Target, a DUF4406 domain-containing protein: MKGTIAYIAGPITGRLETYEQEFAAAAAHLKGLGAVVLNPAMLPIGLKSHQSYMNICLPMLREAEAIVMLPGWQDSKGAQMELDEARRIGMPVWHFIHHPPHGAAPTLEVMHHGQ

Starting antibody Fv: VH: EVQLVQSGAEVKKPGASVKVSCKASGYSIRRYYMYWVRQAPGQGLEWIGEINTRAGGSNFNEKFKSRATLTVDTSTSTAYLELSSLRSEDTAVYYCARDDWFDYWGQGTLVTVSS VL: DIQMTQSPSSLSASVGDRVTITCKASQNIGSVVAWFQQKPGKAPKGLIYSASTLRSGVPSRFSGSGSGTDFTLTISSLQPEDFATYYCQQAYNDPYTFGQGTKVEIK

A model of the two together, with the target as the first chain:
């Protein structure tokens, strides 16, 4: 990840009150690996609609070199739209894996097509 | 159990307004966007608009933008659709639905507009 | 606006039949499609989201497939409770639009 521009994708809908913390933790981890992080959770809470966020976030994703999928992304429409776009433009796709045993650092694993 | 319970049927004259309520239970209303959809008798489904239930911003199908207002009262866990300048073609069942994937629907509110 | 065109508009089928309903989007929408079942006098019920993901509690005889512009809902063995109207919906761009519906009737 050193020097890679990484975009974080994950659930925001269903977590409108708390998603910032999950994205911030992932961003901190990726920065620790040397990535330049594009974090969509930094956008203001007060945008009018899901469409408004996507109208900003899809262009932001297109500036990245890799997309990183957070746990729970499978149920998120926004994350699915971002994954669809990443695959359309041939962007490497990773998924962020938490290891619940104590002391284990999160890991990044390559996400193969169809996962 | 997630439930969306809507207000009762309404009969209105052309030019009047109607306000339909949608009370959410079984989850925090601030966690998910709320969507409004209508269905005229014997017809298909038509999206009216959405509200960001945390921030209060709304987005509308252009067809309704000048006449529709969406609000949320988080203290009563209730979302509202108000539609003004009613016409006979506004006769329909009005539904609220939760989330970007419309995973839960209210039971519907019949609004009849007749002279 | 993205138009969703369903085919057929209606069909007659017997219990046990395999039923296939198609939906075509007027532009590429990736996998951002949902399918709904509606019975008379009832609200729509979600069956499938993200083109192919079956909602919890929906029988496994329902399946969805497709990406881009062409999407399919399949009922592998039609049951008496499956006689209803089915709608596809694109959730990609506002206004979020529904197909015109497919009525599945008893033969």
């Amino acid at each position: 990840m050193k020097g890679t521009i990484a975009y974080i994708a994950g659930p925001i809908t269903g977590r409108l009150e708390t998603y910032e913390q999950e994205f911030a933790a992932a961003a901190a981890h990726l920065k620790g690996l040397g990535a330049v992080v594009l974090n969509p959770a930094m956008l203001p809470i007060g945008l009018k609609s899901h469409q408004s966020y996507m109208n900003i976030c899809l262009p932001m994703l297109r500036e990245a070199e890799a997309i990183v999928m957070l746990p729970g992304w499978q149920d998120s429409k926004g994350a699915q739209m971002e994954l669809d776009e990443a695959r359309r433009i041939g962007m490497p796709v990773w998924h962020f894996i938490h290891h619940p045993p104590h002391g284990a650092a999160p890991t990044l694993e390559v996400m193969h097509h169809g996962q | 159990e997630v439930q969306l319970v809507q207000s009762g049927a309404e009969v209105k004259k052309p030019g009047a307004s109607v306000k339909v309520s949608c009370k959410a239970s079984g989850y925090s209303i601030r966690r998910y966007y709320m969507y409004w959809v209508r269905q005229a008798p014997g017809q298909g489904l038509e999206w009216i608009g959405e509200i960001n239930t945390r921030a209060g911003g709304s987005n509308f199908n252009e067809k309704f933008k000048s006449r529709a207002t969406l609000t949320v009262d988080t203290s009563t866990s209730t979302a509202y659709l108000e539609l003004s300048s009613l016409r006979s073609e506004d006769t329909a069942v009005y539904y609220c639905a939760r989330d970007d994937w419309f995973d839960y629907w209210g039971q519907g509110t019949l609004v009849t507009v007749s002279s | 606006d993205i138009q969703m065109t369903q085919s057929p508009s209606s069909l007659s089928a017997s219990v046990g039949d395999r039923v296939t309903i198609t939906c075509k989007a007027s532009q590429n929408i990736g996998s951002v499609v949902a399918w709904f079942q509606q019975k008379p006098g009832k609200a729509p019920k979600g069956l499938i989201y993200s083109a192919s993901t079956l909602r919890s509690g929906v029988p496994s005889r329902f399946s969805g497939s497709g990406s881009g512009t062409d999407f399919t809902l399949t009922i592998s063995s039609l049951q008496p409770e499956d006689f209803a109207t089915y709608y596809c919906q694109q959730a990609y761009n506002d206004p979020y639009t529904f197909g015109q519906g497919t009525k599945v009737e008893i033969k």

Antibody residues carry H: or L: for the heavy or light chain, target residues have no prefix, and numbering is sequential along each chain. The heavy chain faces the target loops around Thr13–Glu17 and Ile45–Ser49, with the helical residues Glu20 and His50. The light chain meets Gln51 and the largely helical stretch from Asp75 to Asp84, and both chains reach Lys77. All structures and binding effects here are computed, and none has been measured.

Each candidate is made from, and compared with, the best design so far, called the parent sequence.

## Candidate 1

What follows from H:R31Q/H:Y33M/H:E50L/L:V32H? H:Arg31 hydrogen-bonds to Gly14, H:Tyr33 lies against Leu16, Ser49 and His50, H:Glu50 touches Ser49 and bonds to the His50 backbone, and L:Val32 rests on Lys77 and Met81.

Result: The predicted effect is strongly negative, and no reliable complex emerges. Losing an aromatic ring and a hydrogen-bonding group beside His50 may contribute, but the substitutions cannot be judged separately.

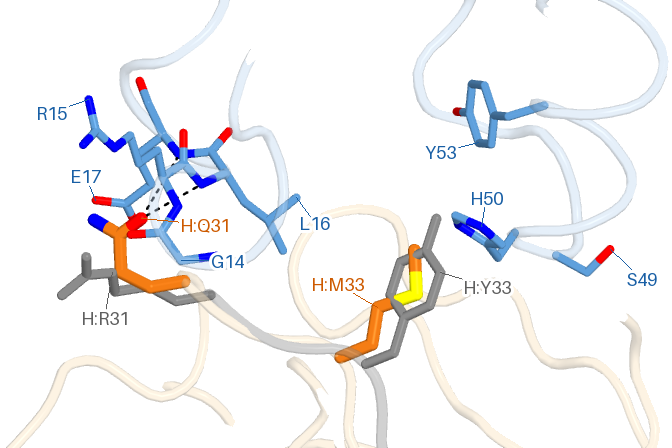
H:R31Q/H:Y33M near Gly14, Leu16, Ser49 and His50, with old side chains gray, new ones orange and target residues blue. Dashes in these pictures mark polar contacts in a single prediction; the text goes by what most predictions agree on, which may be fewer bonds.

## Candidate 2

The framework residue L:Tyr49 hydrogen-bonds to Asp75. What does a positive charge, L:Y49K, do here?

Result: It is predicted to be tolerated, without gain, and the parent sequence stays. The lysine forms a salt bridge with Asp75, while H:Arg31 loses some contact with Gly14. Trading one polar interaction for another plausibly yields little.

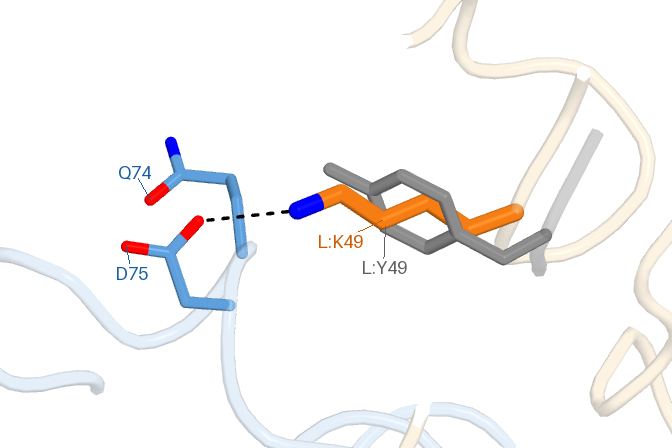
L:Y49K beside target Gln74 and Asp75.

## Candidate 3

How does H:R30K/H:R31Y/H:R54G/L:Y92S fare? H:Arg30 pairs with Glu17, H:Arg31 bonds to Gly14, and L:Tyr92 leans on Met81. H:Arg54 lies across Leu16 and Ile45, bonds to the Leu16 backbone and forms a salt bridge with Glu20.

Result: The candidate is far inferior by the score and cannot be placed on the target with confidence. Removing arginines probably suits this acidic patch poorly, and glycine has no side chain to take over the work of H:Arg54.

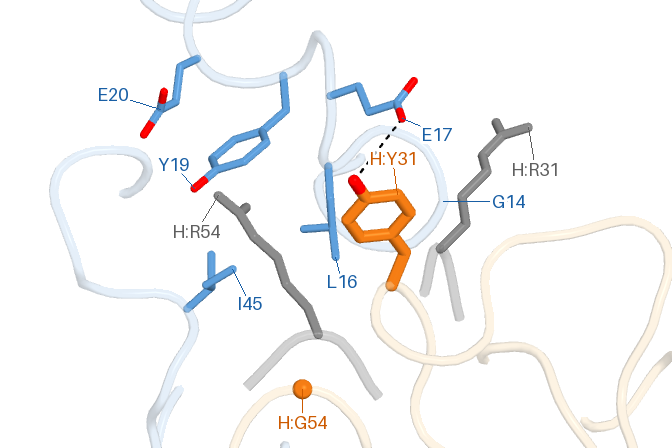
H:R31Y/H:R54G with target Gly14, Leu16, Glu17, Glu20 and Ile45.

## Candidate 4

H:Ala55 grazes Ile45 and Gly46, while L:Ala91 sits against Lys77 and bonds to it through its own backbone. What happens when both become aromatic, in H:A55F/L:A91W?

Result: The pair is predicted to be severely damaging. The binding geometry is uncertain, so crowding by one or both rings is only a possible explanation.

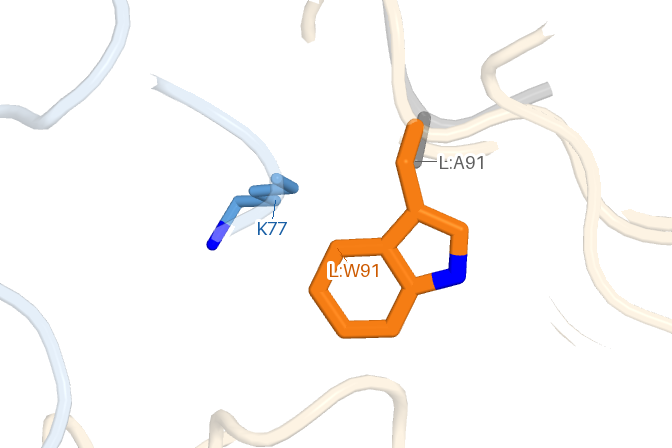
L:A91W next to target Lys77.

## Candidate 5

What should we expect of H:Y32R/H:N52R/H:S58Y/L:V32M? H:Tyr32 covers Gly14, and L:Val32 contacts Lys77 and Met81. H:Asn52 only skims Leu16, Ile45, Leu47 and Lys48, and H:Ser58 just reaches Lys48.

Result: By the score, this is greatly inferior. Longer side chains may not fit, but no dependable structure is available to explain the loss.

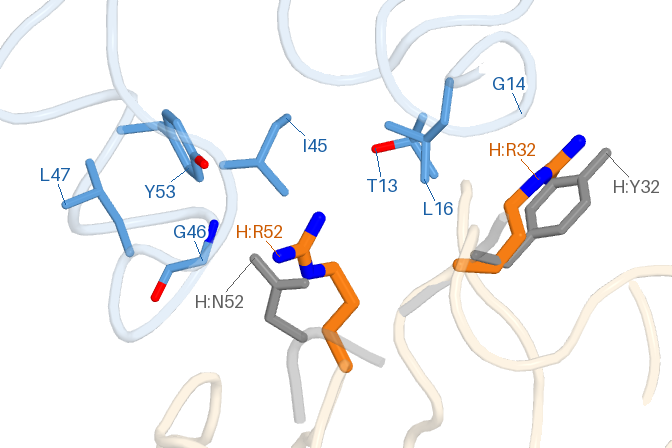
H:N52R/H:Y32R with target Thr13, Gly14, Leu16 and Ile45.

## Candidate 6

H:Ser28 makes slight contact with Glu17. Does an amide in its place, H:S28N, make a difference?

Result: The predicted effect is neutral, so the starting design remains the parent sequence. H:Asn28 gains a hydrogen bond to Glu17 while H:Asp100 loses one to His50, and these may offset each other.

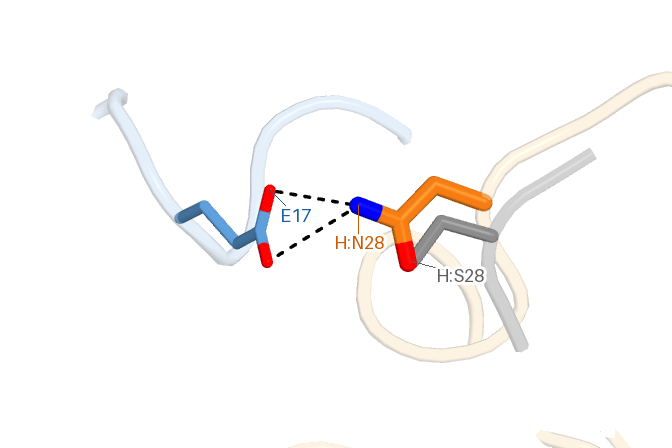
H:S28N beside target Glu17.

## Candidate 7

H:Tyr33 contacts Leu16, Ser49 and His50, and L:Ala91 both touches and bonds to Lys77. What comes of enlarging one and shrinking the other, with H:Y33W/L:A91G?

Result: The combination is predicted to be advantageous and becomes the parent sequence. H:Trp33 keeps the tyrosine's partners and adds Lys48 and Tyr53. L:Gly91 gives up packing but retains the backbone bond to Lys77. H:Asn52 gains a bond to the Ile45 backbone, although H:Glu50 and H:Asp100 lose hydrogen bonds. The broader indole ring may fill the space between the target loops more fully, but neither substitution is tested alone.

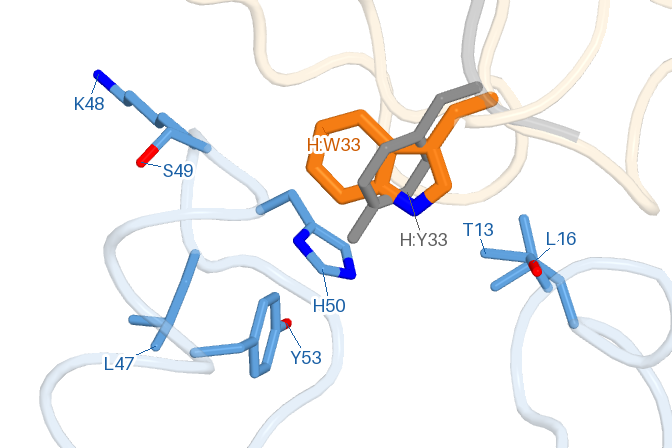
H:Y33W among target Leu16, Lys48, Ser49, His50 and Tyr53.

## Candidate 8

L:Thr53, in CDR-L2, has no lasting contact with the target. What does L:T53R do?

Result: It is superior by the score and is carried forward. L:Arg53 lies against Gln74, and H:Glu50 regains its bond to the His50 backbone, while H:Ala55 slips from Ile45. The gain belongs to this single substitution, probably because arginine spans a gap that threonine cannot.

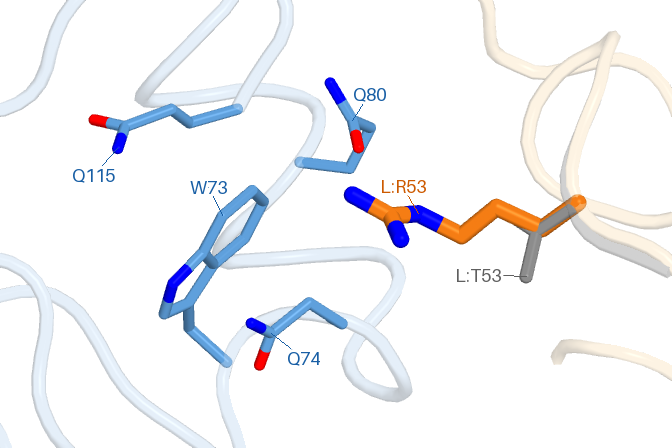
L:T53R with target Trp73, Gln74 and Gln80.

## Candidate 9

H:Gly57 brushes Lys48. What is an added methyl group, H:G57A, worth?

Result: The score is about level, and the substitution is not kept. H:Ala57 settles against Lys48 and H:Ala55 against Ile45, but H:Trp33 loses Lys48, and H:Glu50 and H:Asn52 lose their bonds to the target backbone. Contact seems merely to be redistributed.

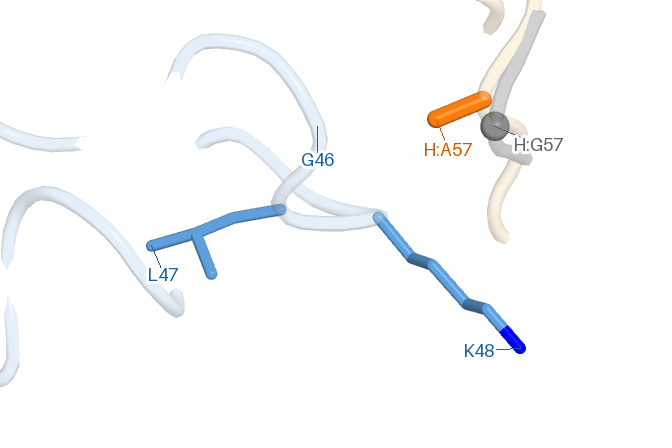
H:G57A near target Gly46, Leu47 and Lys48.

## Candidate 10

Where does H:R54W/H:A55P/H:W101Y/L:R53L lead? H:Arg54 engages Leu16, Glu20 and Ile45, and H:Ala55 lightly meets Ile45 and Gly46. H:Trp101 rests on Lys77 and bonds to the Asp75 backbone, while L:Arg53 touches Gln74.

Result: The predicted effect is sharply negative. All the new side chains still touch the target, but the Glu20 salt bridge and the bonds to the Leu16 and Asp75 backbones disappear. This suggests that packing alone cannot replace those polar interactions.

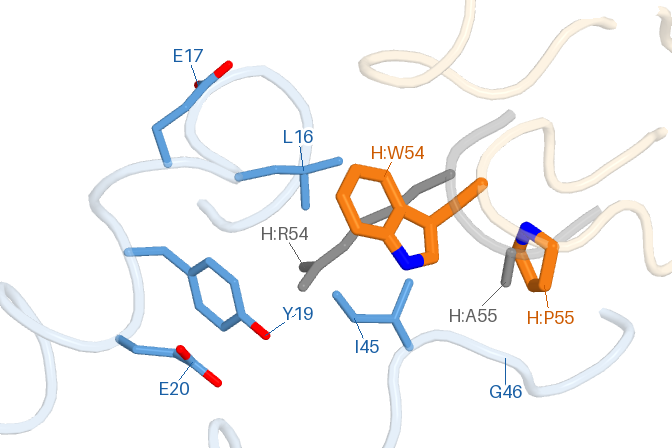
H:R54W/H:A55P with target Leu16, Glu20, Ile45 and Gly46.

## Candidate 11

How does the interface respond to H:R54A/H:D99G/L:S31N/L:Y96L? H:Arg54 holds Leu16, Glu20 and Ile45, H:Asp99 bonds to Thr13, and L:Ser31 bonds to Gln80 and Asp84. L:Tyr96 has only marginal contact with His50, Gln51 and Lys77.

Result: The set is predicted to be highly damaging and gives no trustworthy arrangement. It shares the loss of H:Arg54 with candidates 3 and 10, which implicates that residue without isolating it.

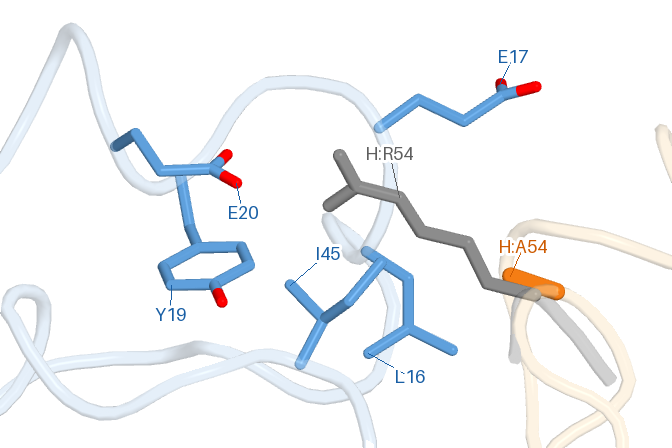
H:R54A laid onto the parent sequence's pose, near target Leu16, Glu20 and Ile45.

## Candidate 12

H:Ser28 hardly reaches Glu17, while H:Glu50 contacts Ser49 and bonds to the His50 backbone. What if both acquire rings, in H:S28H/H:E50Y?

Result: The candidate is much inferior by the score. H:His28 finds no stable partner, and H:Tyr50 preserves the glutamate's contacts. Elsewhere, H:Trp33 loses Lys48, H:Asp99 its bond to Thr13, and H:Trp101 its bond to Asp75. The bulkier tyrosine may keep its own partners while displacing its neighbours.

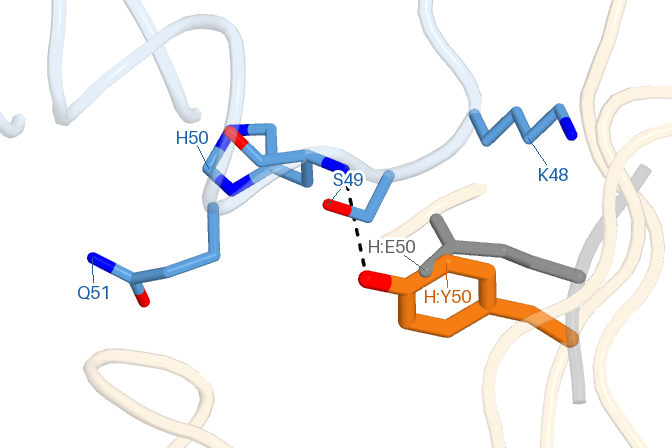
H:E50Y beside target Lys48, Ser49, His50 and Gln51.

## Candidate 13

What is the effect of H:S28T/H:R31S/H:D99N/L:S50G? H:Ser28 grazes Glu17, H:Arg31 touches Gly14 and pairs with it backbone to backbone, H:Asp99 bonds to Thr13, and L:Ser50 sits against Gln80.

Result: The predicted effect is positive, and all four substitutions enter the parent sequence. H:Thr28, H:Asn99 and L:Gly50 make little or no contact. However, main-chain hydrogen bonds now join H:Ser31 to Arg15 and Leu16, and H:Trp33 to Thr13, while H:Asp100 bonds to the Lys77 backbone. Closer pairing of CDR-H1 with the target loop may outweigh lost packing, including that of H:Trp33 with Lys48 and Tyr53. No single substitution can be credited.

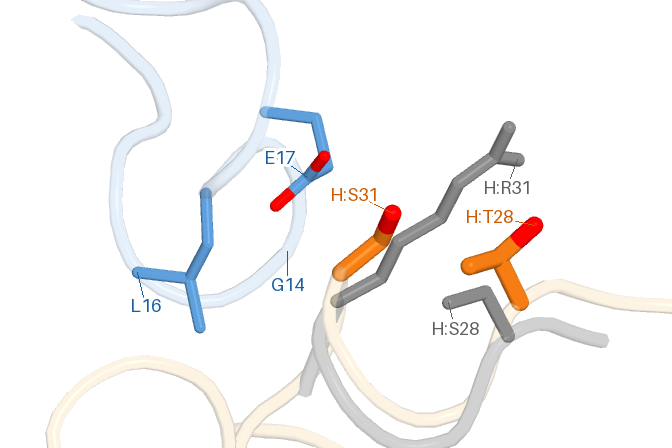
H:R31S/H:S28T with target Gly14, Leu16 and Glu17.

## Candidate 14

H:Arg30 forms a salt bridge with Glu17, H:Asp100 bonds to Thr13 and the Lys77 backbone, L:Asn93 to Gln51, and L:Tyr96 now to Lys77. How does H:R30Y/H:D100N/L:N93T/L:Y96S compare?

Result: It is predicted to be damaging. L:Thr93 keeps the Gln51 bond, but H:Tyr30 touches Glu17 without pairing charges, H:Asn100 only skims Thr13 and Asp75, and L:Ser96 has no steady partner. The lost salt bridge and looser hold on Lys77 are likely causes.

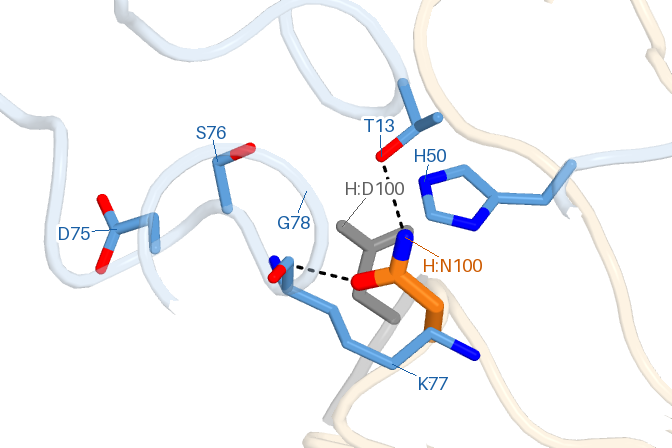
H:D100N near target Thr13, His50, Asp75 and Lys77.

## Candidate 15

What does H:R30Y/H:W33H/H:E50Q/L:S31R bring? H:Arg30 pairs with Glu17, and H:Trp33 spans Thr13, Leu16, Ser49 and His50. H:Glu50 now only brushes Ser49 and His50, while L:Ser31 touches Gln80 and bonds to Asp84.

Result: The predicted effect is large and negative, so the parent sequence stands. H:Gln50 contacts Ser49 and bonds to the His50 backbone, but H:Tyr30 shifts to Leu16, H:His33 retains only His50, and L:Arg31 keeps only its backbone bond to Asp84. H:Ser31 also trades Arg15 and Leu16 for Gly14, suggesting that the close fit of CDR-H1 has come undone.

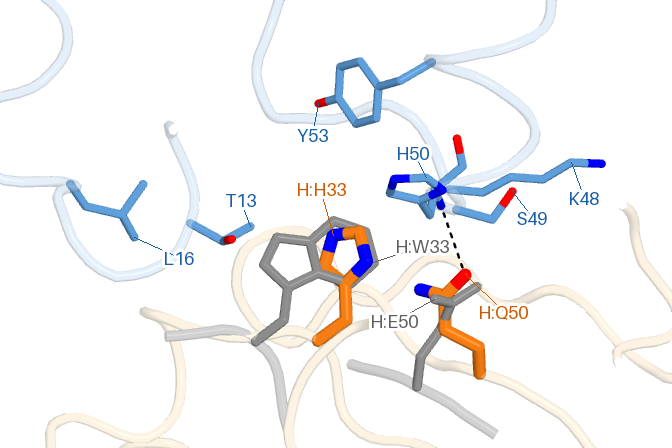
H:W33H/H:E50Q among target Thr13, Leu16, Ser49 and His50.

## What the target wants

Candidate 13 is the best overall, far superior to the start by the score and with a confidently predicted interface. It carries H:S28T/H:R31S/H:Y33W/H:D99N/L:S50G/L:T53R/L:A91G.

Final sequence: VH: EVQLVQSGAEVKKPGASVKVSCKASGYTIRSYWMYWVRQAPGQGLEWIGEINTRAGGSNFNEKFKSRATLTVDTSTSTAYLELSSLRSEDTAVYYCARNDWFDYWGQGTLVTVSS VL: DIQMTQSPSSLSASVGDRVTITCKASQNIGSVVAWFQQKPGKAPKGLIYGASRLRSGVPSRFSGSGSGTDFTLTISSLQPEDFATYYCQQGYNDPYTFGQGTKVEIK

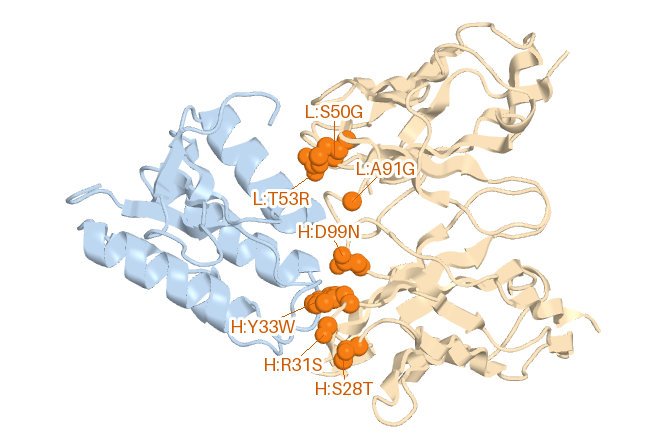
The final complex, with the target pale blue, the antibody pale orange and side chains that differ from the start as orange spheres.

In the heavy chain, the predictions favor a large aromatic at H:Trp33 and a small residue at H:Ser31, both pairing their backbones with the Thr13–Leu16 loop. They favor keeping the positive charges of H:Arg30 and H:Arg54 opposite Glu17 and Glu20. Around Lys77, the preferred arrangement combines acidic H:Asp100, hydrogen-bonding aromatics at H:Trp101 and L:Tyr96, and compact L:Val32 and L:Gly91. Small, polar L:Ser31 serves Asp84. The long side chain of L:Arg53, the only gain isolated by a single substitution, reaches Trp73, Gln74 and Gln80 in the final model.

The predictions disfavor removing the arginines that face glutamates, stripping polar partners from Lys77, and shrinking H:Trp33. They also argue against added bulk at H:Glu50, L:Val32 or L:Gly91. Because these warnings come from combined substitutions, each remains an inference about the individual position.